# A nanobody against PqqD, side chain by side chain

Our starting design is a 126-residue nanobody that sits across the beta strands of its target, coenzyme PQQ synthesis protein D (PqqD) from Pseudonocardiaceae.

The target: MRVRASDISARTIGDETIVLSLSTSKYFTITGVGTRLFELLAEDRSLDDLVGAITSEYEIDADTARRDIEAFLGRLRDAELLH

The starting nanobody: EVQLVESGGGLVQPGGSLRLSCAASGRTFNIIIMAWYRQAPGKGRELVAGIIGYDTTAYADSVKGRFTISRDNAKNTLYLQMNSLRPEDTAVYYCVAVRRTRNRGFVIYELGLDYWGQGTLVTVSS

Backbone model:
């Protein structure tokens, strides 16, 4: 899983990542742990990779992290931001 | 509120150049994206180029290498340098500004296209 490399421009401003999607002509803001997940997804990552990274960086159990990451990935798919 | 005023449109021959300007005024402190959209006769509005902040740019494939978007931090002005113009670039060009809106509880949130100028006509014809 990976954020689309083409047709997307993004920049972190303050505590948010602002994203422009050329393919949909839509703009998004990403906040919180989602900013870190979006950064990790600049490269190809498995769900296990993401869970491992988040549980190592945050005080959160693996089951909760997995559930929250899956929800976030679902939102990225709905926004057409995943490759 | 934010007001956007475009200028610089006109008639130009194929291969020519134009520079569009968009002056932003009013409550501009929370504008995080500015963009150019265009609408050709009989077509919908399409994104031409966008800029996040003042240094992160994106371009539609149809204009890459020919158009350059920029934003002047001090003047609150957006520019579009259009080179190697083609008849298919004929359209009304609109300046758009997107305001940062903070909503509680969202990790990802779609931003609205809040402000539009009245447009400036670019005609590319022999």
């Amino acid at each position: 899983m990976r954020v689309r490399a083409s047709d997307i421009s993004a920049r972190t401003i303050g505590d948010e990542t602002i994203v422009l999607s050329l393919s949909t002509s839509k703009y998004f803001t990403i906040t919180g742990v989602g900013t870190r997940l979006f950064e990790l997804l600049a490269e190809d990552r498995s769900l296990d990779d993401l869970v491992g990274a988040i549980t190592s960086e945050y005080e959160i159990d693996a089951d909760t992290a997995r559930r929250d990451i899956e929800a976030f990935l679902g939102r990225l798919r709905d926004a057409e931001l995943l490759h | 509120e934010v007001q956007l005023v475009e200028s610089g449109g006109g008639l130009v021959q194929p291969g020519g150049s134009l520079r569009l300007s968009c002056a932003a005024s009013g409550r501009t402190f929370n504008i995080i994206i500015m963009a150019w959209y265009r609408q050709a006769p009989g077509k919908g509005r399409e994104l031409v180029a966008g800029i996040i902040g003042y240094d992160t740019t994106a371009y539609a494939d149809s204009v890459k290498g020919r158009f350059t978007i920029s934003r002047d931090n001090a003047k609150n002005t957006l520019y579009l340098q259009m080179n190697s113009l083609r008849p298919e670039d004929t359209a009304v060009y609109y300046c758009v500004a997107v305001r940062r809106t903070r909503n509680r509880g969202f990790v990802i949130y779609e931003l609205g296209l809040d402000y539009w100028g009245q447009g400036t006509l670019v005609t590319v014809s022999s």

Numbering runs sequentially along each chain, with no antibody scheme. All structures and binding effects here are model predictions, and experiments might show otherwise.

CDR3 lies alongside a target strand, with Val107, Tyr109 and Leu111 pairing backbone to backbone with the target's Thr31, Thr29 and Tyr27. CDR1, CDR2 and framework Leu47 cover a largely hydrophobic surface around the target's Ile18 and Leu20. The binder's Asp55 and Arg100 add salt bridges.

We compare each variant with the current lead, the best design so far. Mutations are always in the binder.

## The sheet face and the strand edge

We begin with G50D and I108Q. Gly50 grazes the target's Leu20, while Ile108 rests against its Phe28, Ile30 and Arg75. In the prediction, this pair underperforms the current lead. No reliable pose emerges, but both mutations bring polar groups to hydrophobic surfaces, so either might shed water without compensation.

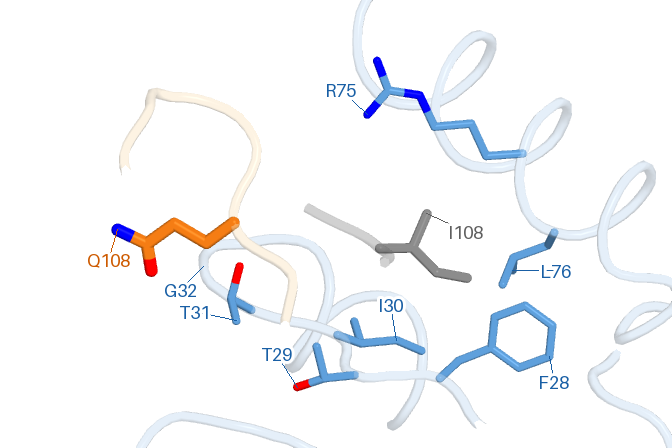
I108Q, laid onto the earlier design's pose near target Phe28, Ile30 and Arg75, with the old side chain gray, the new one orange and target residues blue. Here and below, any dashes link polar atoms that lie close in one sampled model; a bond that most other predictions lack is treated as absent in the text.

Now take A58G, I108F and Y109T. Ala58 contacts the target's Leu20 and Leu22, Ile108 its Phe28 patch, and Tyr109 its Thr29. If these are introduced, the predicted verdict is essentially no change, so we keep the starting design. Phe108 reaches further, to target Phe72, Leu76, Ala79 and Leu81, while Gly58 and Thr109 give up packing. Gains and losses may cancel.

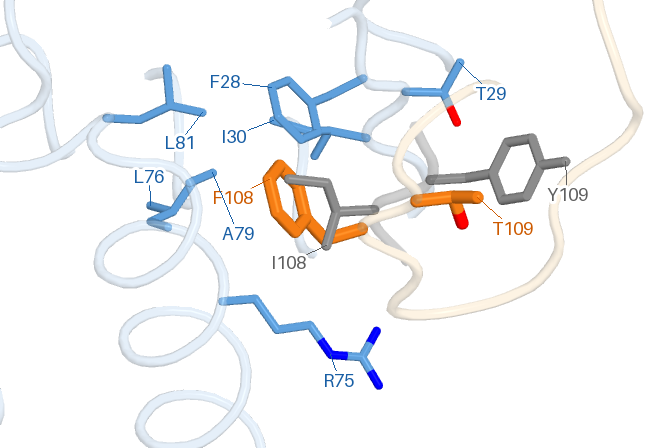
I108F and Y109T beside target Phe28, Thr29, Ile30 and Leu76.

Next come I52D and R100E. Ile52 lies against the target's Ala10, Arg11 and Ile18; Arg100 forms a salt bridge with its Glu16 and a hydrogen bond to its Ile13 backbone. In predicted binding, this is a large step backward. There is no dependable pose to inspect. Burying a carboxylate at 52 and facing Glu16 with a like charge are both plausible causes.

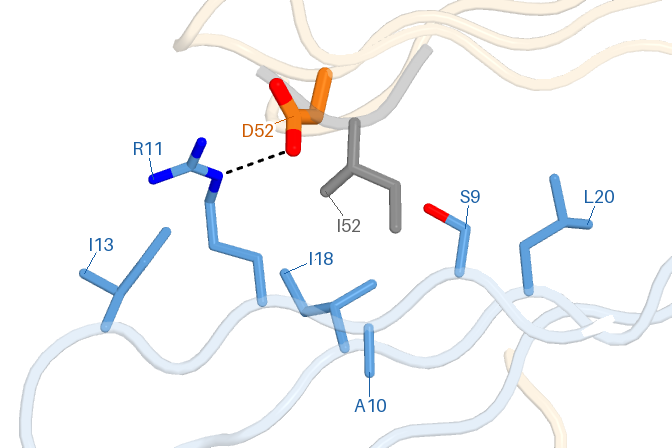
I52D among target Ala10, Arg11 and Ile18.

## Along CDR3

What about F106M with Y109F? Phe106 bonds through its backbone to the target's Thr31, and Tyr109 both pairs with and leans on its Thr29. These mutations are expected to leave binding much as it is. The same contacts survive, suggesting that neither the ring at 106 nor the hydroxyl at 109 contributes much.

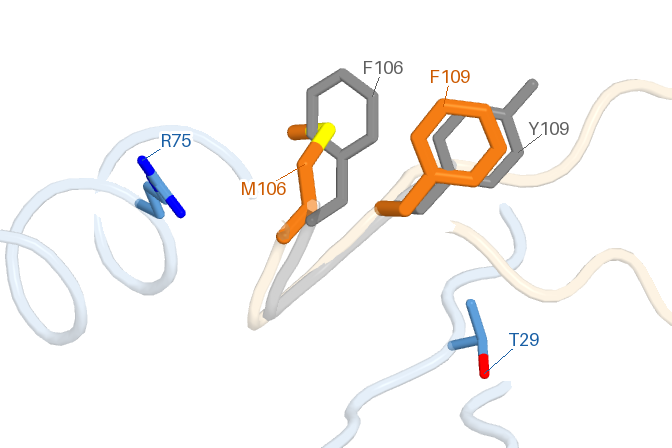
Y109F and F106M with target Thr29 and Arg75.

Y59L and R100H alter a tyrosine that brushes the target's Leu22 and the arginine that pairs with its Glu16. In the model, the combination appears neutral. Leu59 remains peripheral, while His100 lies against Glu16 and hydrogen-bonds to it. A polar partner may therefore be able to stand in for the salt bridge.

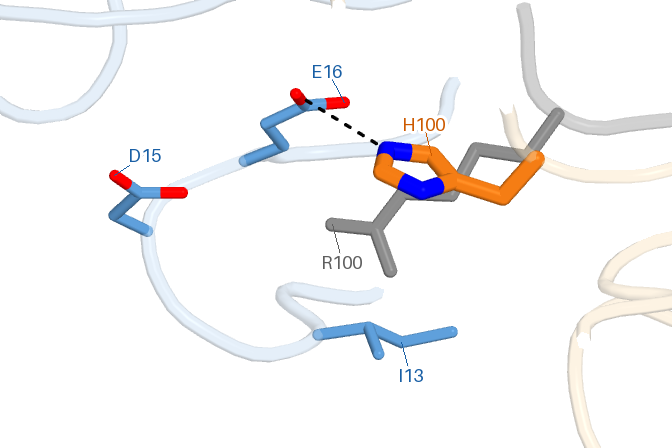
R100H near target Ile13, Asp15 and Glu16.

F106N comes alone, at the residue whose backbone bonds to the target's Thr31. According to the prediction, it makes the binder no better or worse at holding on. Asn106 only skims target Thr31 and Arg75, so even that backbone bond seems dispensable. The starting design remains the current lead.

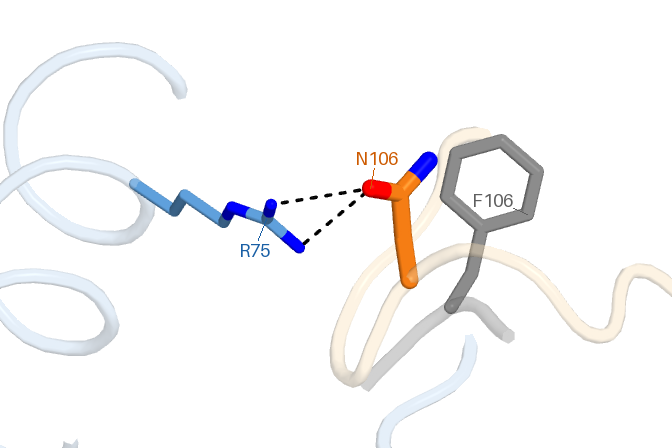
F106N beside target Arg75.

## The Ile18 patch and the surrounding loops

Consider I33H, G50I and D55G. Ile33 sits on the target's Ile18 and Tyr27, Gly50 is just within reach of its Leu20, and Asp55 pairs with its Arg11. The computed result falls far below the current lead, with no trustworthy pose. Polarity at 33, crowding at 50 and a deleted salt bridge could each contribute.

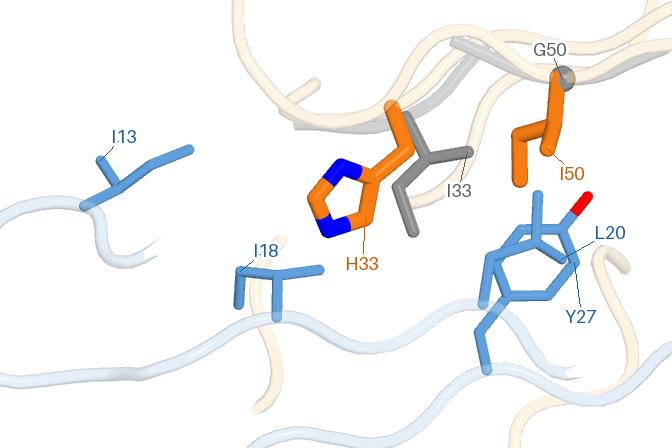
I33H and G50I, laid onto the earlier design's pose, with target Ile18, Leu20 and Tyr27.

I33W changes only that isoleucine on the target's Ile18 and Tyr27. With tryptophan introduced, the predicted verdict is impaired binding. The model cannot settle on a placement. Since tryptophan is also hydrophobic, the likely problem is shape: a broad, rigid ring may not fit where a compact branched chain does.

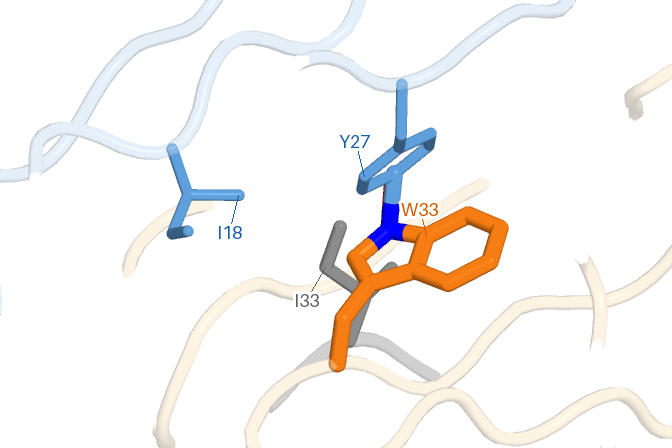
I33W with target Ile18 and Tyr27.

Now we combine D55Y, I108W and Y109K. The original residues meet the target's Arg11, its Phe28 and Ile30 patch, and its Thr29, respectively. For modelled binding, this is a step backward, and the pose is uncertain. Losing the charge pair could matter, as could oversizing 108 or placing lysine at 109; we cannot separate them.

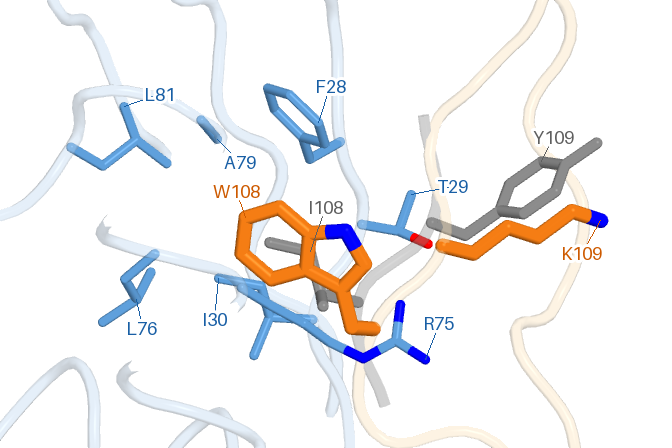
I108W and Y109K near target Phe28, Thr29, Ile30 and Arg75.

Another variant carries I32L, R100A and R102N. Ile32 touches the target's Ile18, Arg100 engages its Ile13 and Glu16, and Arg102 has no steady partner. The set is expected to weaken binding. No clear pose results, but alanine, unlike histidine, offers Glu16 no side-chain hydrogen bond. Altered branching at 32 might also cost something.

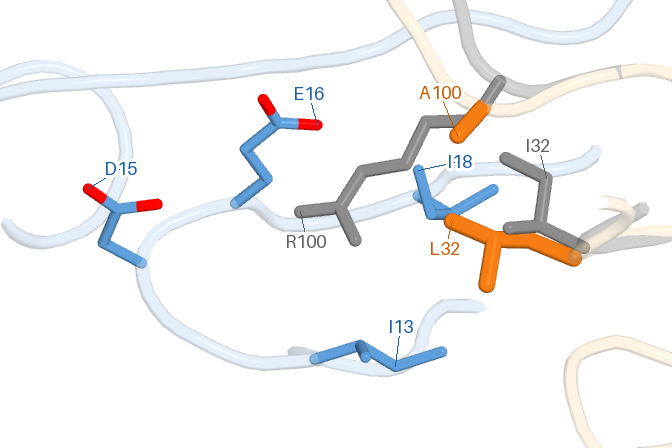
I32L and R100A with target Ile13, Glu16 and Ile18.

## The rim and the Tyr27 region

Here A58G is paired with F106Q. Ala58 rests on the target's Leu20 and Leu22, and Phe106 makes its backbone bond to target Thr31. In the model, the pair appears to boost binding, and it becomes the current lead. Gln106 keeps the backbone bond and adds a hydrogen bond to target Arg75, while Gly58 retains only glancing contacts. The new bond may help, or glycine may let CDR2 settle differently.

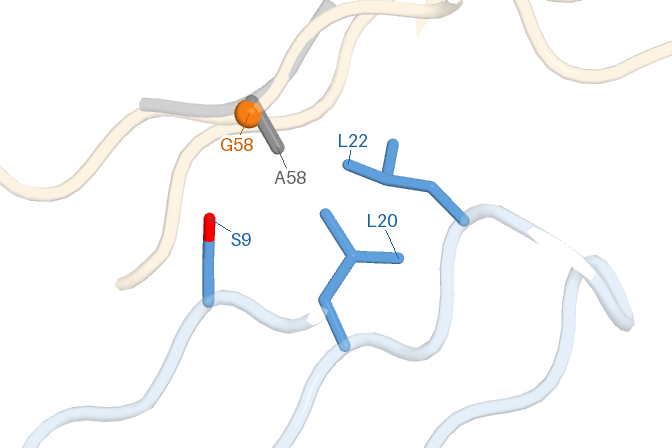
A58G near target Ser9, Leu20 and Leu22.

On that background come A35Y and Y109F. Ala35 lightly touches the target's Tyr27, and Tyr109 lies along its Thr29. According to the prediction, the binder becomes much worse at holding the target, and no convincing pose is found. Y109F was tolerated in an earlier combination, so suspicion falls on Tyr35, which probably lacks room.

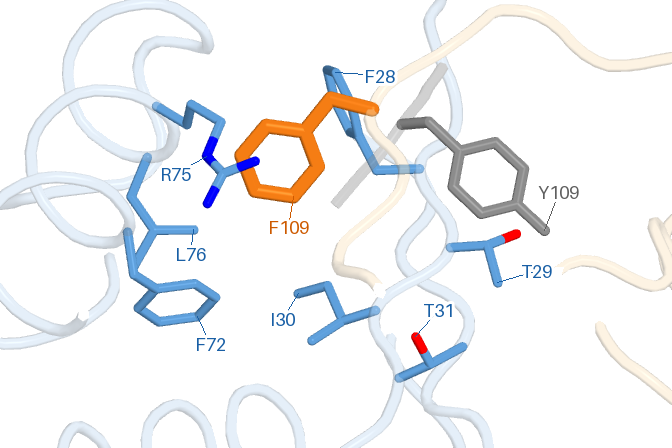
Y109F with target Phe28, Thr29, Ile30 and Thr31.

Next are Y59V and L111W. Tyr59 grazes the target's Leu22; Leu111 pairs with its Tyr27 backbone and nestles against Tyr27 and Phe28. This variant is predicted to underperform the current lead. Yet Trp111 keeps those contacts, reaches target Ile18 and hydrogen-bonds to Thr29, while Val59 stays marginal. The contacts do not explain the loss.

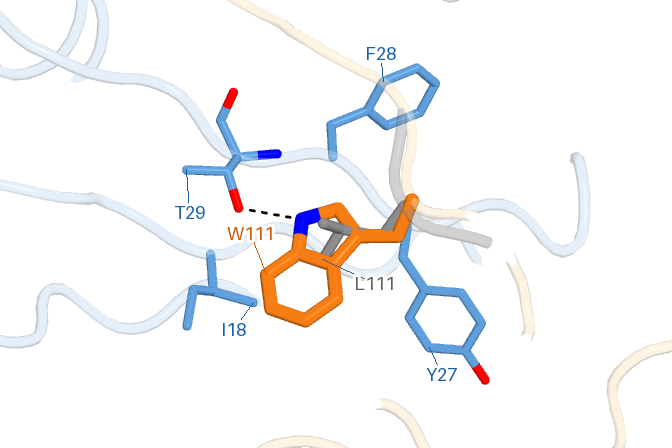
L111W among target Ile18, Tyr27, Phe28 and Thr29.

## The pocket between strand and helix

Now we see I108F alone. In the current lead, Ile108 touches the target's Phe28, Ile30, Phe72 and Arg75, and its backbone bonds to Arg75. If phenylalanine is introduced, the computed verdict is improvement, and we carry it forward. Phe108 preserves those contacts and extends to target Leu76, Ala79 and Leu81. It probably fills a hydrophobic pocket that isoleucine only partly occupies. Its companions in the earlier, neutral combination may have masked that benefit.

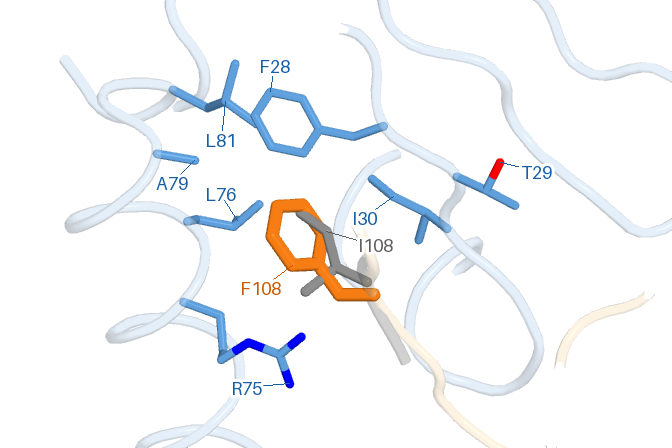
I108F with target Phe28, Ile30, Arg75, Leu76, Ala79 and Leu81.

## CDR2 and the flanks of CDR3

G50N, Y54N and D55Y all fall in CDR2. Gly50 skims the target's Leu20, Tyr54 skims its Arg11, and Asp55 forms the salt bridge to that arginine. In predicted binding, this is a long step backward. Asn50 presses on target Leu20 and Tyr27, Asn54 has no stable contact, and Tyr55 lies against Arg11 without a complementary charge. The binder's Tyr37 and Leu47 also lose contacts, so bulk at 50 may disturb the framework's seating, compounding the lost salt bridge.

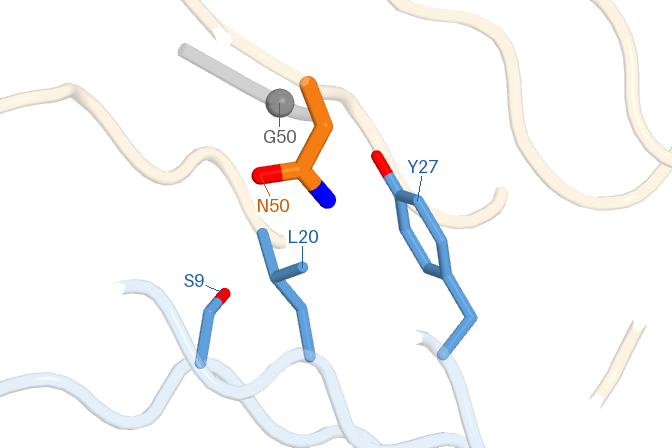
G50N near target Ser9, Leu20 and Tyr27.

Take G53L, Y109T and D114E. Gly53 hardly reaches the target's Arg11, Tyr109 sits on its Thr29, and Asp114 has no consistent partner. Together they are expected to improve binding, and all three join the current lead. Leu53 now covers target Ile13 and Ile18, Glu114 meets Tyr27, and Thr109 keeps the backbone pairing, although the binder's Ile32 and Tyr37 shed some contacts. Added hydrophobic burial at 53 is an attractive explanation, but no variant isolates it.

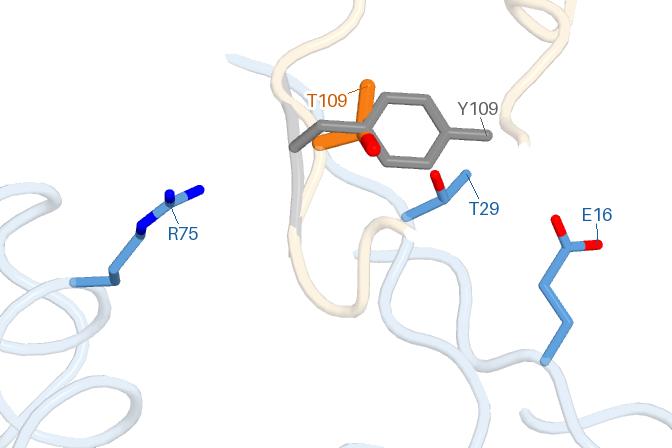
Y109T with target Glu16, Thr29 and Arg75.

R102N and G112T change two CDR3 residues with no steady hold on the target. In the model, they appear to boost binding, and both are kept. Neither new residue makes a lasting contact either, so the contacts offer no explanation. An effect on loop shape or flexibility is possible.

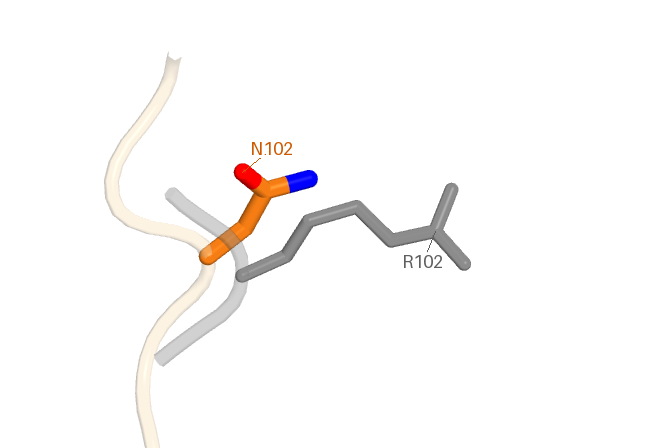
R102N, with no target residue close enough to be drawn.

## What PqqD wants from a binder

That variant is our overall best, carrying G53L, A58G, R102N, F106Q, I108F, Y109T, G112T and D114E. Its predicted binding is far better than the starting design's, and its interface is confidently modelled.

The final nanobody: EVQLVESGGGLVQPGGSLRLSCAASGRTFNIIIMAWYRQAPGKGRELVAGIILYDTTGYADSVKGRFTISRDNAKNTLYLQMNSLRPEDTAVYYCVAVRRTNNRGQVFTELTLEYWGQGTLVTVSS

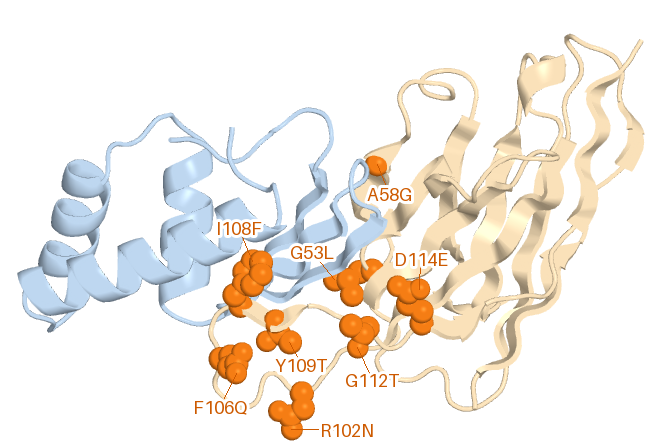
The whole final complex, with the target pale blue, the binder pale orange and side chains that differ from the start as orange spheres.

The predictions favor a CDR3 whose backbone, at 107, 109 and 111, pairs with the target strand from Tyr27 to Thr31. From that scaffold, phenylalanine at 108 reaches the pocket between strand and helix, the only gain traced to a single mutation. Positions 106 and 109 accept several side chains, and Gln106's bond to target Arg75 does not persist in the final model.

Over the target's Ile13, Ile18, Leu20 and Tyr27, they favor aliphatic side chains: isoleucine at binder positions 32, 33 and 52, and leucine at 53. They also favor keeping aspartate at 55 opposite target Arg11, and arginine or a donor such as histidine at 100 opposite target Glu16.

They disfavor tryptophan at 33 and, on evidence from combined mutations, larger residues at 35, 50 and 111, polar replacements at 52 and 108, and an acid at 100. Extra contacts alone are a poor guide: the predictions favor adding hydrophobic bulk where there seems to be room, while keeping the tight spots small and the target's charges partnered.